# Reading a nanobody interface, swap by swap

The starting design is a nanobody that rests its three binding loops, the CDRs, and part of its framework against a bacterial transcriptional repressor. Residues are numbered sequentially along each chain, not by an antibody scheme.

Target: MTRDTKQRRAIREVFTREHRPLSTDEVLDAGRMLVPSLGIATVYRTINSLSAEGWIHPVDLPGEPARYERCGKPHHHHFICRGCGLAFDVAACPEDVERLAPPGFAVDAHELVLYGRCPGCCQA

Starting nanobody: DVQLVESGGGLVQPGGSLRLSCAASGDIFGILLSGWYRQAPGKQRELVATITYFGRANYADSVKGRFTISRDNAKNTVYLQMNSLRPEDTAVYYCNALKQEDDYPHTVYWGQGTLVTVSS

Predicted complex (target, then binder):
């Protein structure tokens, strides 16, 4: 059983508006813009509750802190900015990625992670 | 499409202050990162500052402590407060926005720029 508190609503709004994978620290900082008294313990409990409900899921990126994103997005990948540390969604998927496998192998899934500089961190 | 309009540039003495504004209109849902850049004559455009929808900011080293980026989501406007201005801050300042598209990669939108001149 989960109450629809203003803290829970604020955390959902953060995920809805940021359009990217978020760490718990990012959720806390952003959520405090809506509910200044929001605490880290509430963020953890709310993230766990939202994950258990299937509203968000963990995004495990190599060498990165734990992040979470909304469930129900189309197939996508991720970009890590080495300048600001933000994670972004990458909607594009290379065609024919299955052809990288040796002949006769059946591909069930793939994941791509790109590293670089976002438009905010590169010379435009 | 997103339209960005900068304002607030002008002539200011060294040590002075200016506040730039970047008003966003159009299909603005999905903007996840906004920023200010500047370009001096004969130089490449360089990052000044960025800000996420809920206010996480990042700054170029050259402006840390002097410039503050902020936003007012009710007005869809991003600000750059520039304090302790120096002649080397003279440039055309551009705002941009990085928007998440539903079915495609992010799109970057740019304003037309506003001139800041810091001179005695």
């Amino acid at each position: 059983m989960t109450r629809d508190t203003k803290q829970r609503r604020a955390i959902r709004e953060v995920f809805t508006r940021e359009h990217r994978p978020l760490s718990t620290d990012e959720v806390l900082d952003a959520g405090r813009m809506l509910v200044p008294s929001l605490g880290i313990a509430t963020v953890y409990r709310t993230i766990n509750s939202l994950s258990a409900e299937g509203w968000i899921h963990p995004v495990d990126l190599p060498g990165e802190p734990a992040r979470y994103e909304r469930c129900g997005k189309p197939h996508h990948h991720h970009f890590i900015c080495r300048g600001c540390g933000l994670a972004f969604d990458v909607a594009a998927c290379p065609e024919d990625v299955e052809r990288l496998a040796p002949p006769g192998f059946a591909v069930d899934a793939h994941e791509l992670v790109l590293y670089g500089r976002c438009p905010g961190c590169c010379q435009a | 499409d997103v339209q960005l309009v900068e304002s607030g540039g002008g002539l200011v003495q060294p040590g002075g202050s200016l506040r730039l504004s970047c008003a966003a209109s159009g299909d603005i849902f999905g903007i996840l990162l906004s920023g200010w850049y500047r370009q001096a004559p004969g130089k490449q455009r360089e990052l000044v500052a960025t800000i996420t929808y809920f206010g996480r900011a990042n700054y170029a080293d050259s402006v840390k402590g002097r410039f503050t980026i902020s936003r007012d989501n009710a007005k869809n406007t991003v600000y750059l407060q520039m304090n302790s201005l120096r002649p080397e801050d003279t440039a055309v300042y551009y705002c941009n926005a990085l928007k998440q598209e539903d079915d495609y990669p992010h799109t970057v939108y740019w304003g037309q720029g506003t001139l800041v001149t810091v001179s005695s």

Every structure and binding outcome here is a computed prediction, and experiments might tell a different story.

The binder's CDR2 meets a helical region of the target, with F54 lying among target residues that include R17, E18 and A30, and R56 forming a salt bridge to target D29. Binder L32, L98 and H106 gather around F88 on a target strand. Binder Y37, L98 and V108 meet the target's C-terminal loop at P119 and G120. Each step changes the best design so far, the incumbent, and is compared with it.

## Beside the target's strand

What happens with T to Y at position 52, where the binder's small CDR2 threonine rests against target L86? Predicted binding is much weaker, and the variant finds no reliable placement. A tyrosine ring probably needs more room than this spot offers.

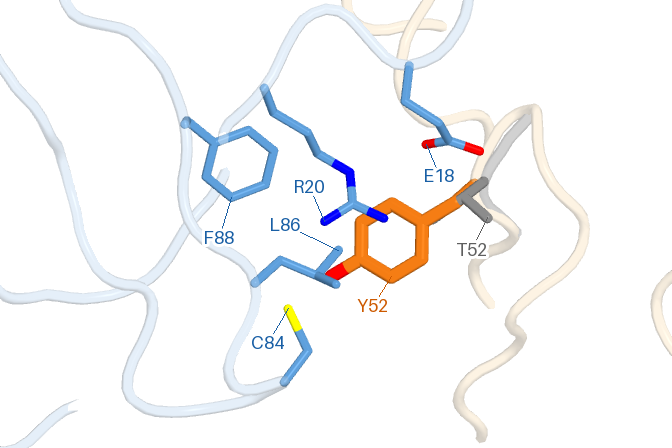
T to Y at position 52 is shown near target R20, L86 and F88, with the old side chain gray, the new one orange and target residues blue. Only one of the repeated predictions is pictured each time, with dashes for its possible hydrogen bonds; the discussion ignores those that don't recur across predictions.

How about L to E at position 33? This CDR1 leucine only grazes target L86, F88, C118 and G120. The swap comes out far behind in the prediction, with no dependable binding arrangement. Those neighbors are largely nonpolar, so a carboxylate would likely lose water without gaining a charged partner.

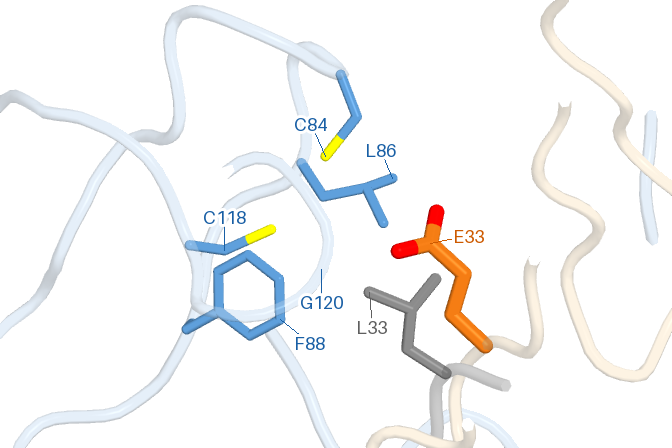
L to E at position 33 is shown with target L86, F88, C118 and G120.

## The helical face and its surroundings

What does an added hydroxyl do, with F to Y at position 54? The phenylalanine touches target E13, V14, R17, E18, A30 and L34, and its backbone hydrogen-bonds to E18. The variant is predicted to bind better and becomes the incumbent.

The ring now lies along target E26, D29, A30 and M33, and the tyrosine hydrogen-bonds to R20 and E26. Elsewhere, binder L32 gains target R20 and L86, binder Y37 bonds to the backbone of target C121, and binder F29 loses its hold on target R17. Tyrosine plausibly suits this mixed surface by offering both a flat nonpolar face and a polar tip.

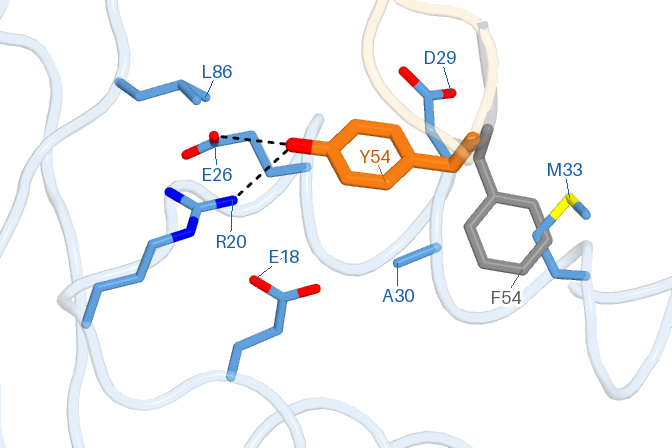
F to Y at position 54 is shown with target R20, E26, D29, A30 and M33.

Next comes Y to R at position 54: what follows when a positive charge replaces the tyrosine lying by target E26 and D29? The calculation strongly disfavors it and cannot settle on a complex. Nearby acids are evidently not enough, perhaps because flexible arginine cannot cover target A30 and M33 as a ring does.

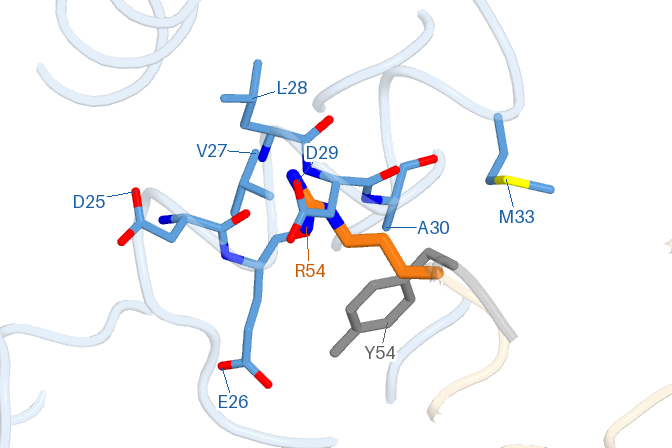
Y to R at position 54 is shown with target E26, D29, A30 and M33.

How does CDR1 respond to F to L at position 29 together with L to A at position 32? Binder F29 only brushes target R17, while L32 contacts target R20, L86 and F88. The pair is predicted to bind much worse, and its placement is uncertain. Losing the leucine's nonpolar cover is a plausible cause, but the two swaps are not separated.

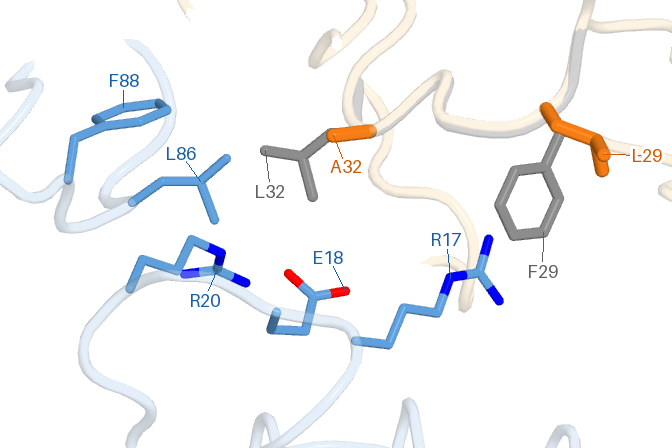
F to L at position 29 and L to A at position 32 are shown with target R17, R20, L86 and F88.

Now take Y to H at position 53 with N to Y at position 58, both in CDR2. Y53 lies against target R17 and E18 and hydrogen-bonds to E18, while N58 touches target C84 and bonds to its backbone. Which way does this go? The variant comes out behind in the prediction.

H53 touches target M33 instead, and Y58 touches target G83. Binder F29 and L33 pick up contacts, but Y54 loses its bond to target R20 and Y37 its bond to target C121. The lost hydrogen bonds may explain the decline, though neither swap can be singled out.

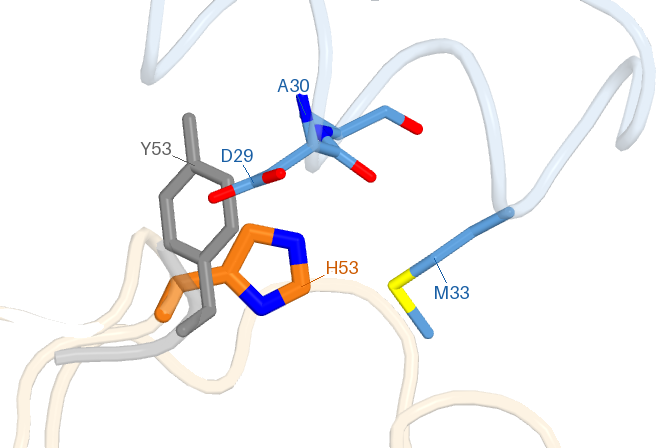
Y to H at position 53 is shown with target D29, A30 and M33.

## Around the cysteine-bearing loops

What of Y to T at position 104 with V to W at position 108? In CDR3, Y104 skims target D89 and V108 sits against target P119. Predicted binding is far weaker, with no convincing docked structure. Tryptophan may crowd the target's C-terminal loop, or the missing tyrosine may matter more than its light contact suggests.

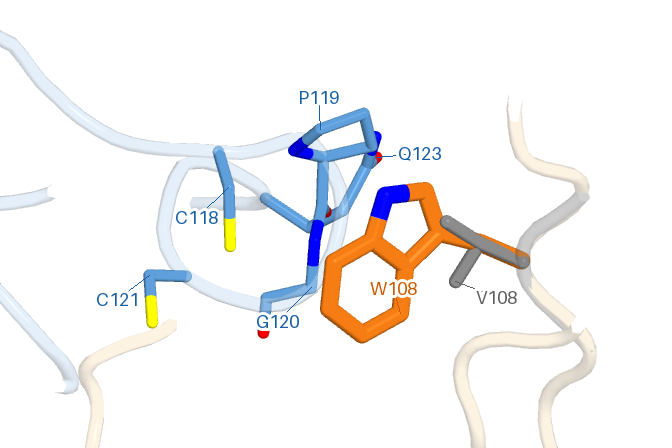
V to W at position 108 is shown with target C118, P119, G120 and C121.

Binder L33 and N58 both touch target C84 in the incumbent, the asparagine through a hydrogen bond to its backbone. What results from L to P at position 33 plus N to T at position 58? The pair is heavily disfavored by the calculation, which leaves the binder's position unresolved. Proline could distort the end of CDR1, and threonine may be too short for the bond.

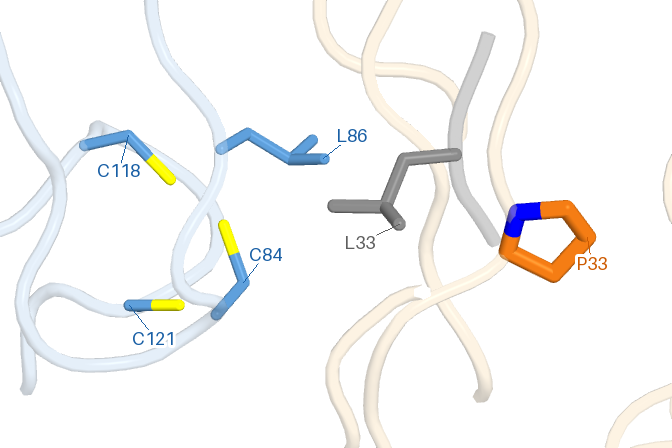
L to P at position 33 is shown with target C84, L86, C118 and C121.

## Between the helix and the C-terminal loop

Consider Y to L at position 54. How does a purely nonpolar side chain compare with the tyrosine, which covers target A30 and M33 and bonds to R20 and E26? It falls far behind in the prediction and yields no trustworthy complex. Leucine has neither a flat ring nor a hydroxyl, so hydrophobicity alone seems insufficient.

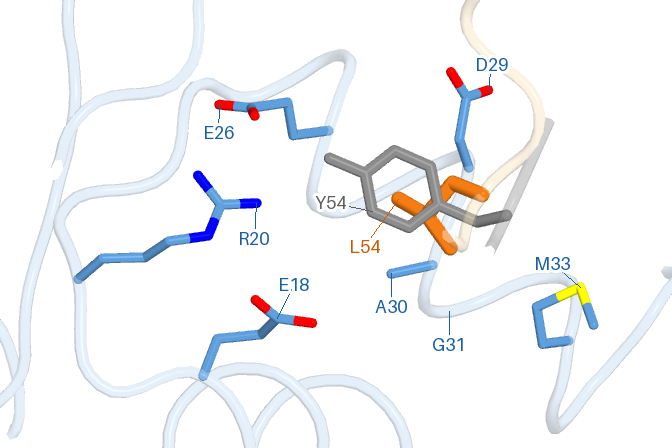
Y to L at position 54 is shown with target R20, E26, A30 and M33.

And L to I at position 98, where the CDR3 leucine spans target F88 and P119? This isomer is predicted to bind much worse, with no well-defined placement. Isoleucine branches closer to the backbone, which may spoil a close fit, though the contacts alone do not explain so large an effect.

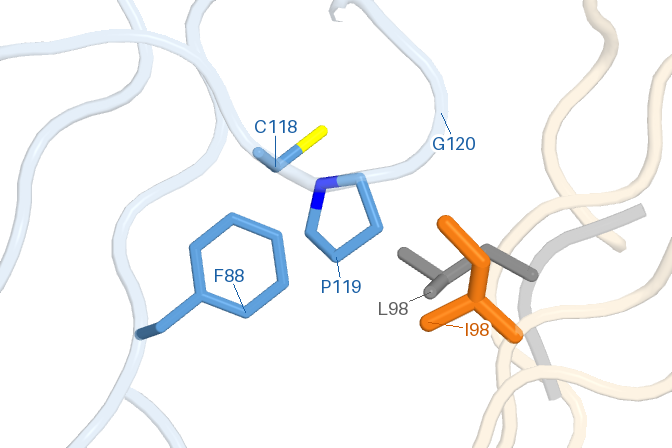
L to I at position 98 is shown with target F88, C118, P119 and G120.

At the base of CDR3, binder N96 hydrogen-bonds to the backbone of target G120. What does N to P at position 96 do? Predicted binding is much weaker, and no credible arrangement emerges. Proline cannot donate a hydrogen bond, and it may also disturb the strand leading into the loop.

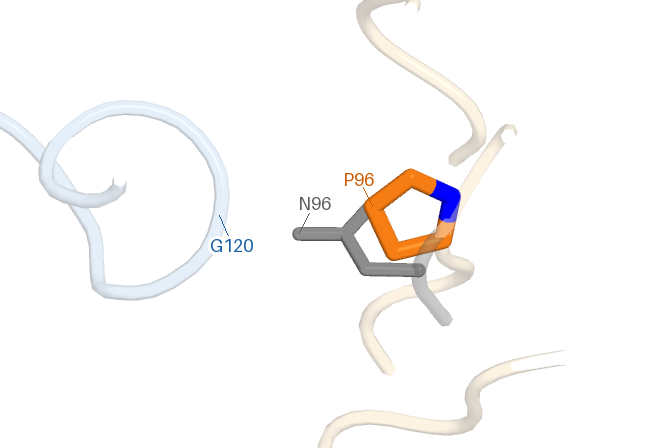
N to P at position 96 is shown with target G120.

Suppose Y to S at position 54 comes with Y to F at position 104. Y54 has its hydrogen bonds to target R20 and E26, and Y104 only lightly meets target D89. How does the pair fare? It comes out behind in the prediction, without a reliable placement. Serine keeps a hydroxyl but probably lacks the reach and surface of the ring; the swap at 104 may also contribute.

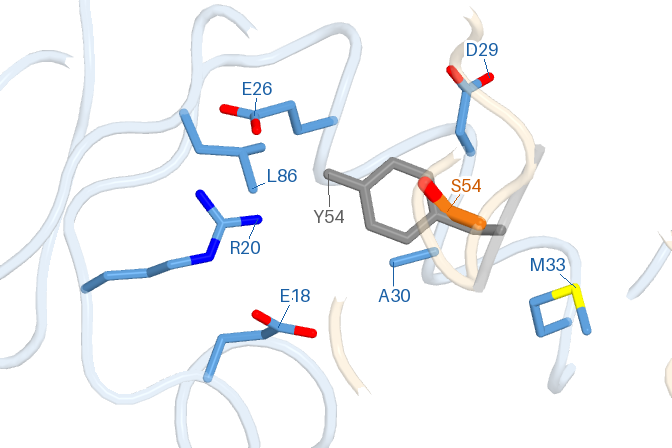
Y to S at position 54 is shown with target R20, E26, A30 and M33.

What about V to L at position 108, on its own, where the valine touches target P119? The calculation favors it, and this variant becomes the incumbent.

Leucine keeps the P119 contact. Binder F29, L33 and Y53 gain contacts with target R17, G120 and A30, respectively, while binder L32 loses target L86 and Y37 loses target C121. A slightly longer nonpolar chain may fit the proline better, although the shifts elsewhere leave the cause uncertain.

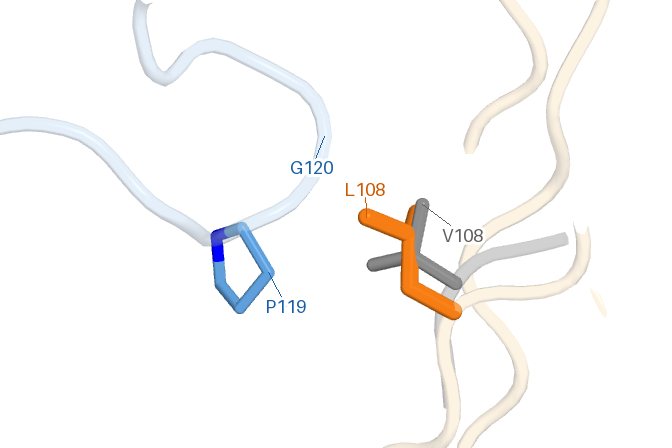
V to L at position 108 is shown with target P119 and G120.

## Around target R17, E18 and H19

How does the design take Y to W at position 53 with P to T at position 105? Y53 now contacts target E18, A30 and M33 and hydrogen-bonds to E18; P105 in CDR3 has no lasting partner on the target. Predicted binding is stronger, and both swaps pass into the incumbent.

W53 retains those interactions and adds target R17, while T105 also stays free of the target. Binder Y54 gains contact with target M33, although T52 loses target L86 and N58 loses a bond to the backbone of target G83. The broader indole ring is an appealing explanation, but removing proline could also help by changing the shape of CDR3.

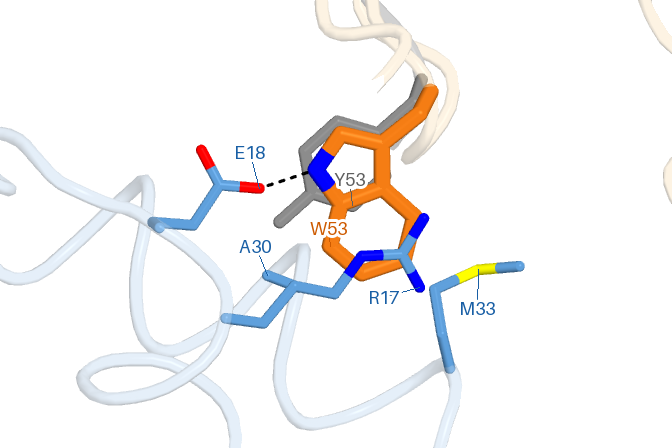
Y to W at position 53 is shown with target R17, E18, A30 and M33.

Binder L98 lies against target F88, C118 and P119, and Q100 touches target H19 and bonds to its backbone. What follows from L to S at position 98 with Q to G at position 100? The variant is predicted to bind far worse.

Neither new residue keeps a persistent target contact. Binder F29 also lets go of target R17, and framework L47 loses its backbone bond to target Q123. Shrinking both side chains probably strips away nonpolar and polar support together, in unknown shares.

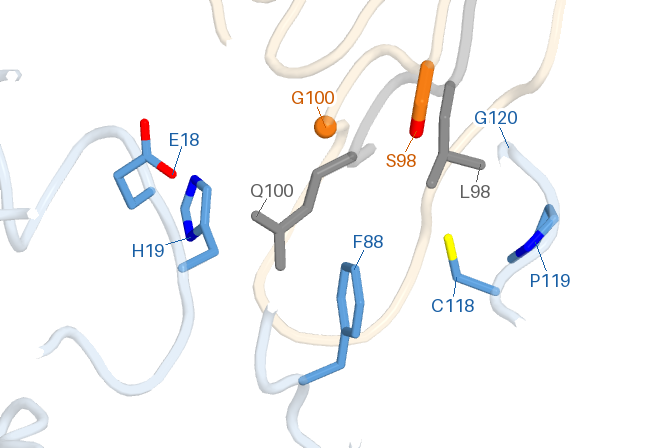
L to S at position 98 and Q to G at position 100 are shown with target H19, F88, C118 and P119.

What happens with Y to N at position 54, where the tyrosine bonds to target E26 and lies along D29, A30 and M33? The calculation disfavors it by a wide margin.

N54 holds no consistent contact, and neighboring W53 loses target R17 and its bond to E18. CDR1 finds new partners, including a salt bridge from binder D27 to target R17, but binder L47 loses its bond to target Q123. The binder appears to shift when a short polar group replaces the ring.

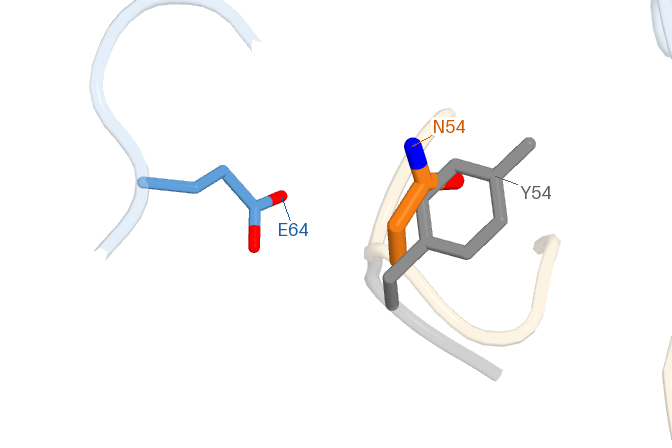
N replaces Y at position 54, shown with target E64.

And what of F to S at position 29, where the binder's phenylalanine leans on target R17? Predicted binding is essentially unchanged, so the incumbent stays. Serine makes no regular contact, which suggests that the ring adds little here. That casts more suspicion on position 32 in the earlier CDR1 pair, though both the substitution and the background differ.

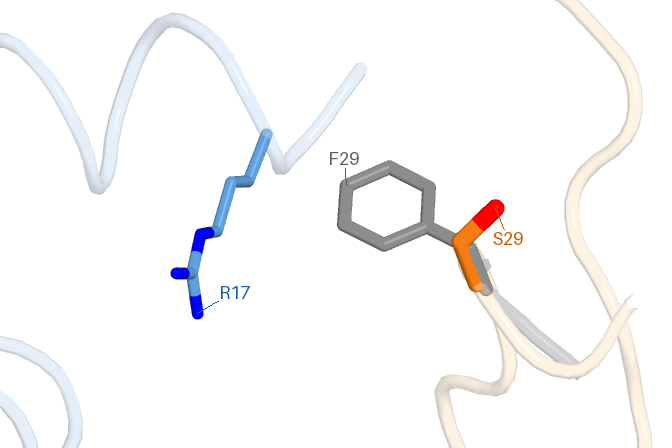
F to S at position 29 is shown with target R17.

## What this target wants

The best design carries F to Y at position 54, V to L at position 108, Y to W at position 53 and P to T at position 105. It comes out far ahead of the start in the prediction, with moderate confidence in the modelled interface.

Final nanobody: DVQLVESGGGLVQPGGSLRLSCAASGDIFGILLSGWYRQAPGKQRELVATITWYGRANYADSVKGRFTISRDNAKNTVYLQMNSLRPEDTAVYYCNALKQEDDYTHTLYWGQGTLVTVSS

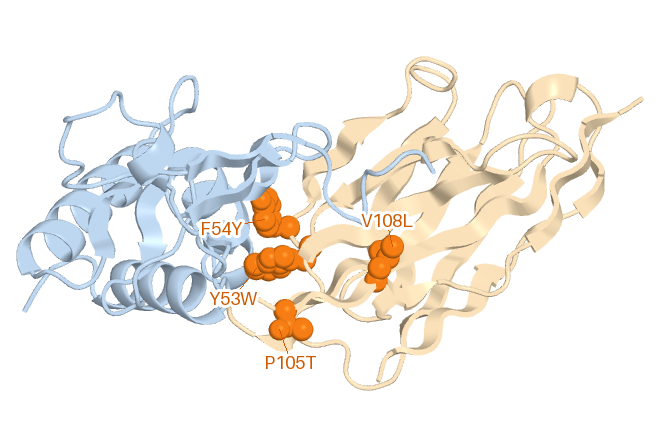
The final complex shows the target in pale blue, the binder in pale orange and the side chains that differ from the start as orange spheres.

On the target's helical face, the predictions favor aromatic side chains able to hydrogen-bond. Binder Y54 covers target A30 and M33 while bonding to E26, and it is favored over phenylalanine, arginine, leucine and asparagine. Beside it, W53, tested only together with T105, spans target R17 to M33 and bonds to E18. Binder R56 supplies a salt bridge to target D29.

Around target F88 and P119, the predictions favor medium nonpolar side chains, specifically leucine at binder positions 98 and 108, with L33 against target C84 and G120. Binder Y37 and Q100 bond to the target's backbone, and Y104 rests against target H76 and D89 to A91. Binder position 29 appears tolerant.

The calculations argue against a bulky ring at binder position 52, a negative charge at 33, isoleucine at 98 and proline at 96. Above all, they favor keeping the tyrosine at 54.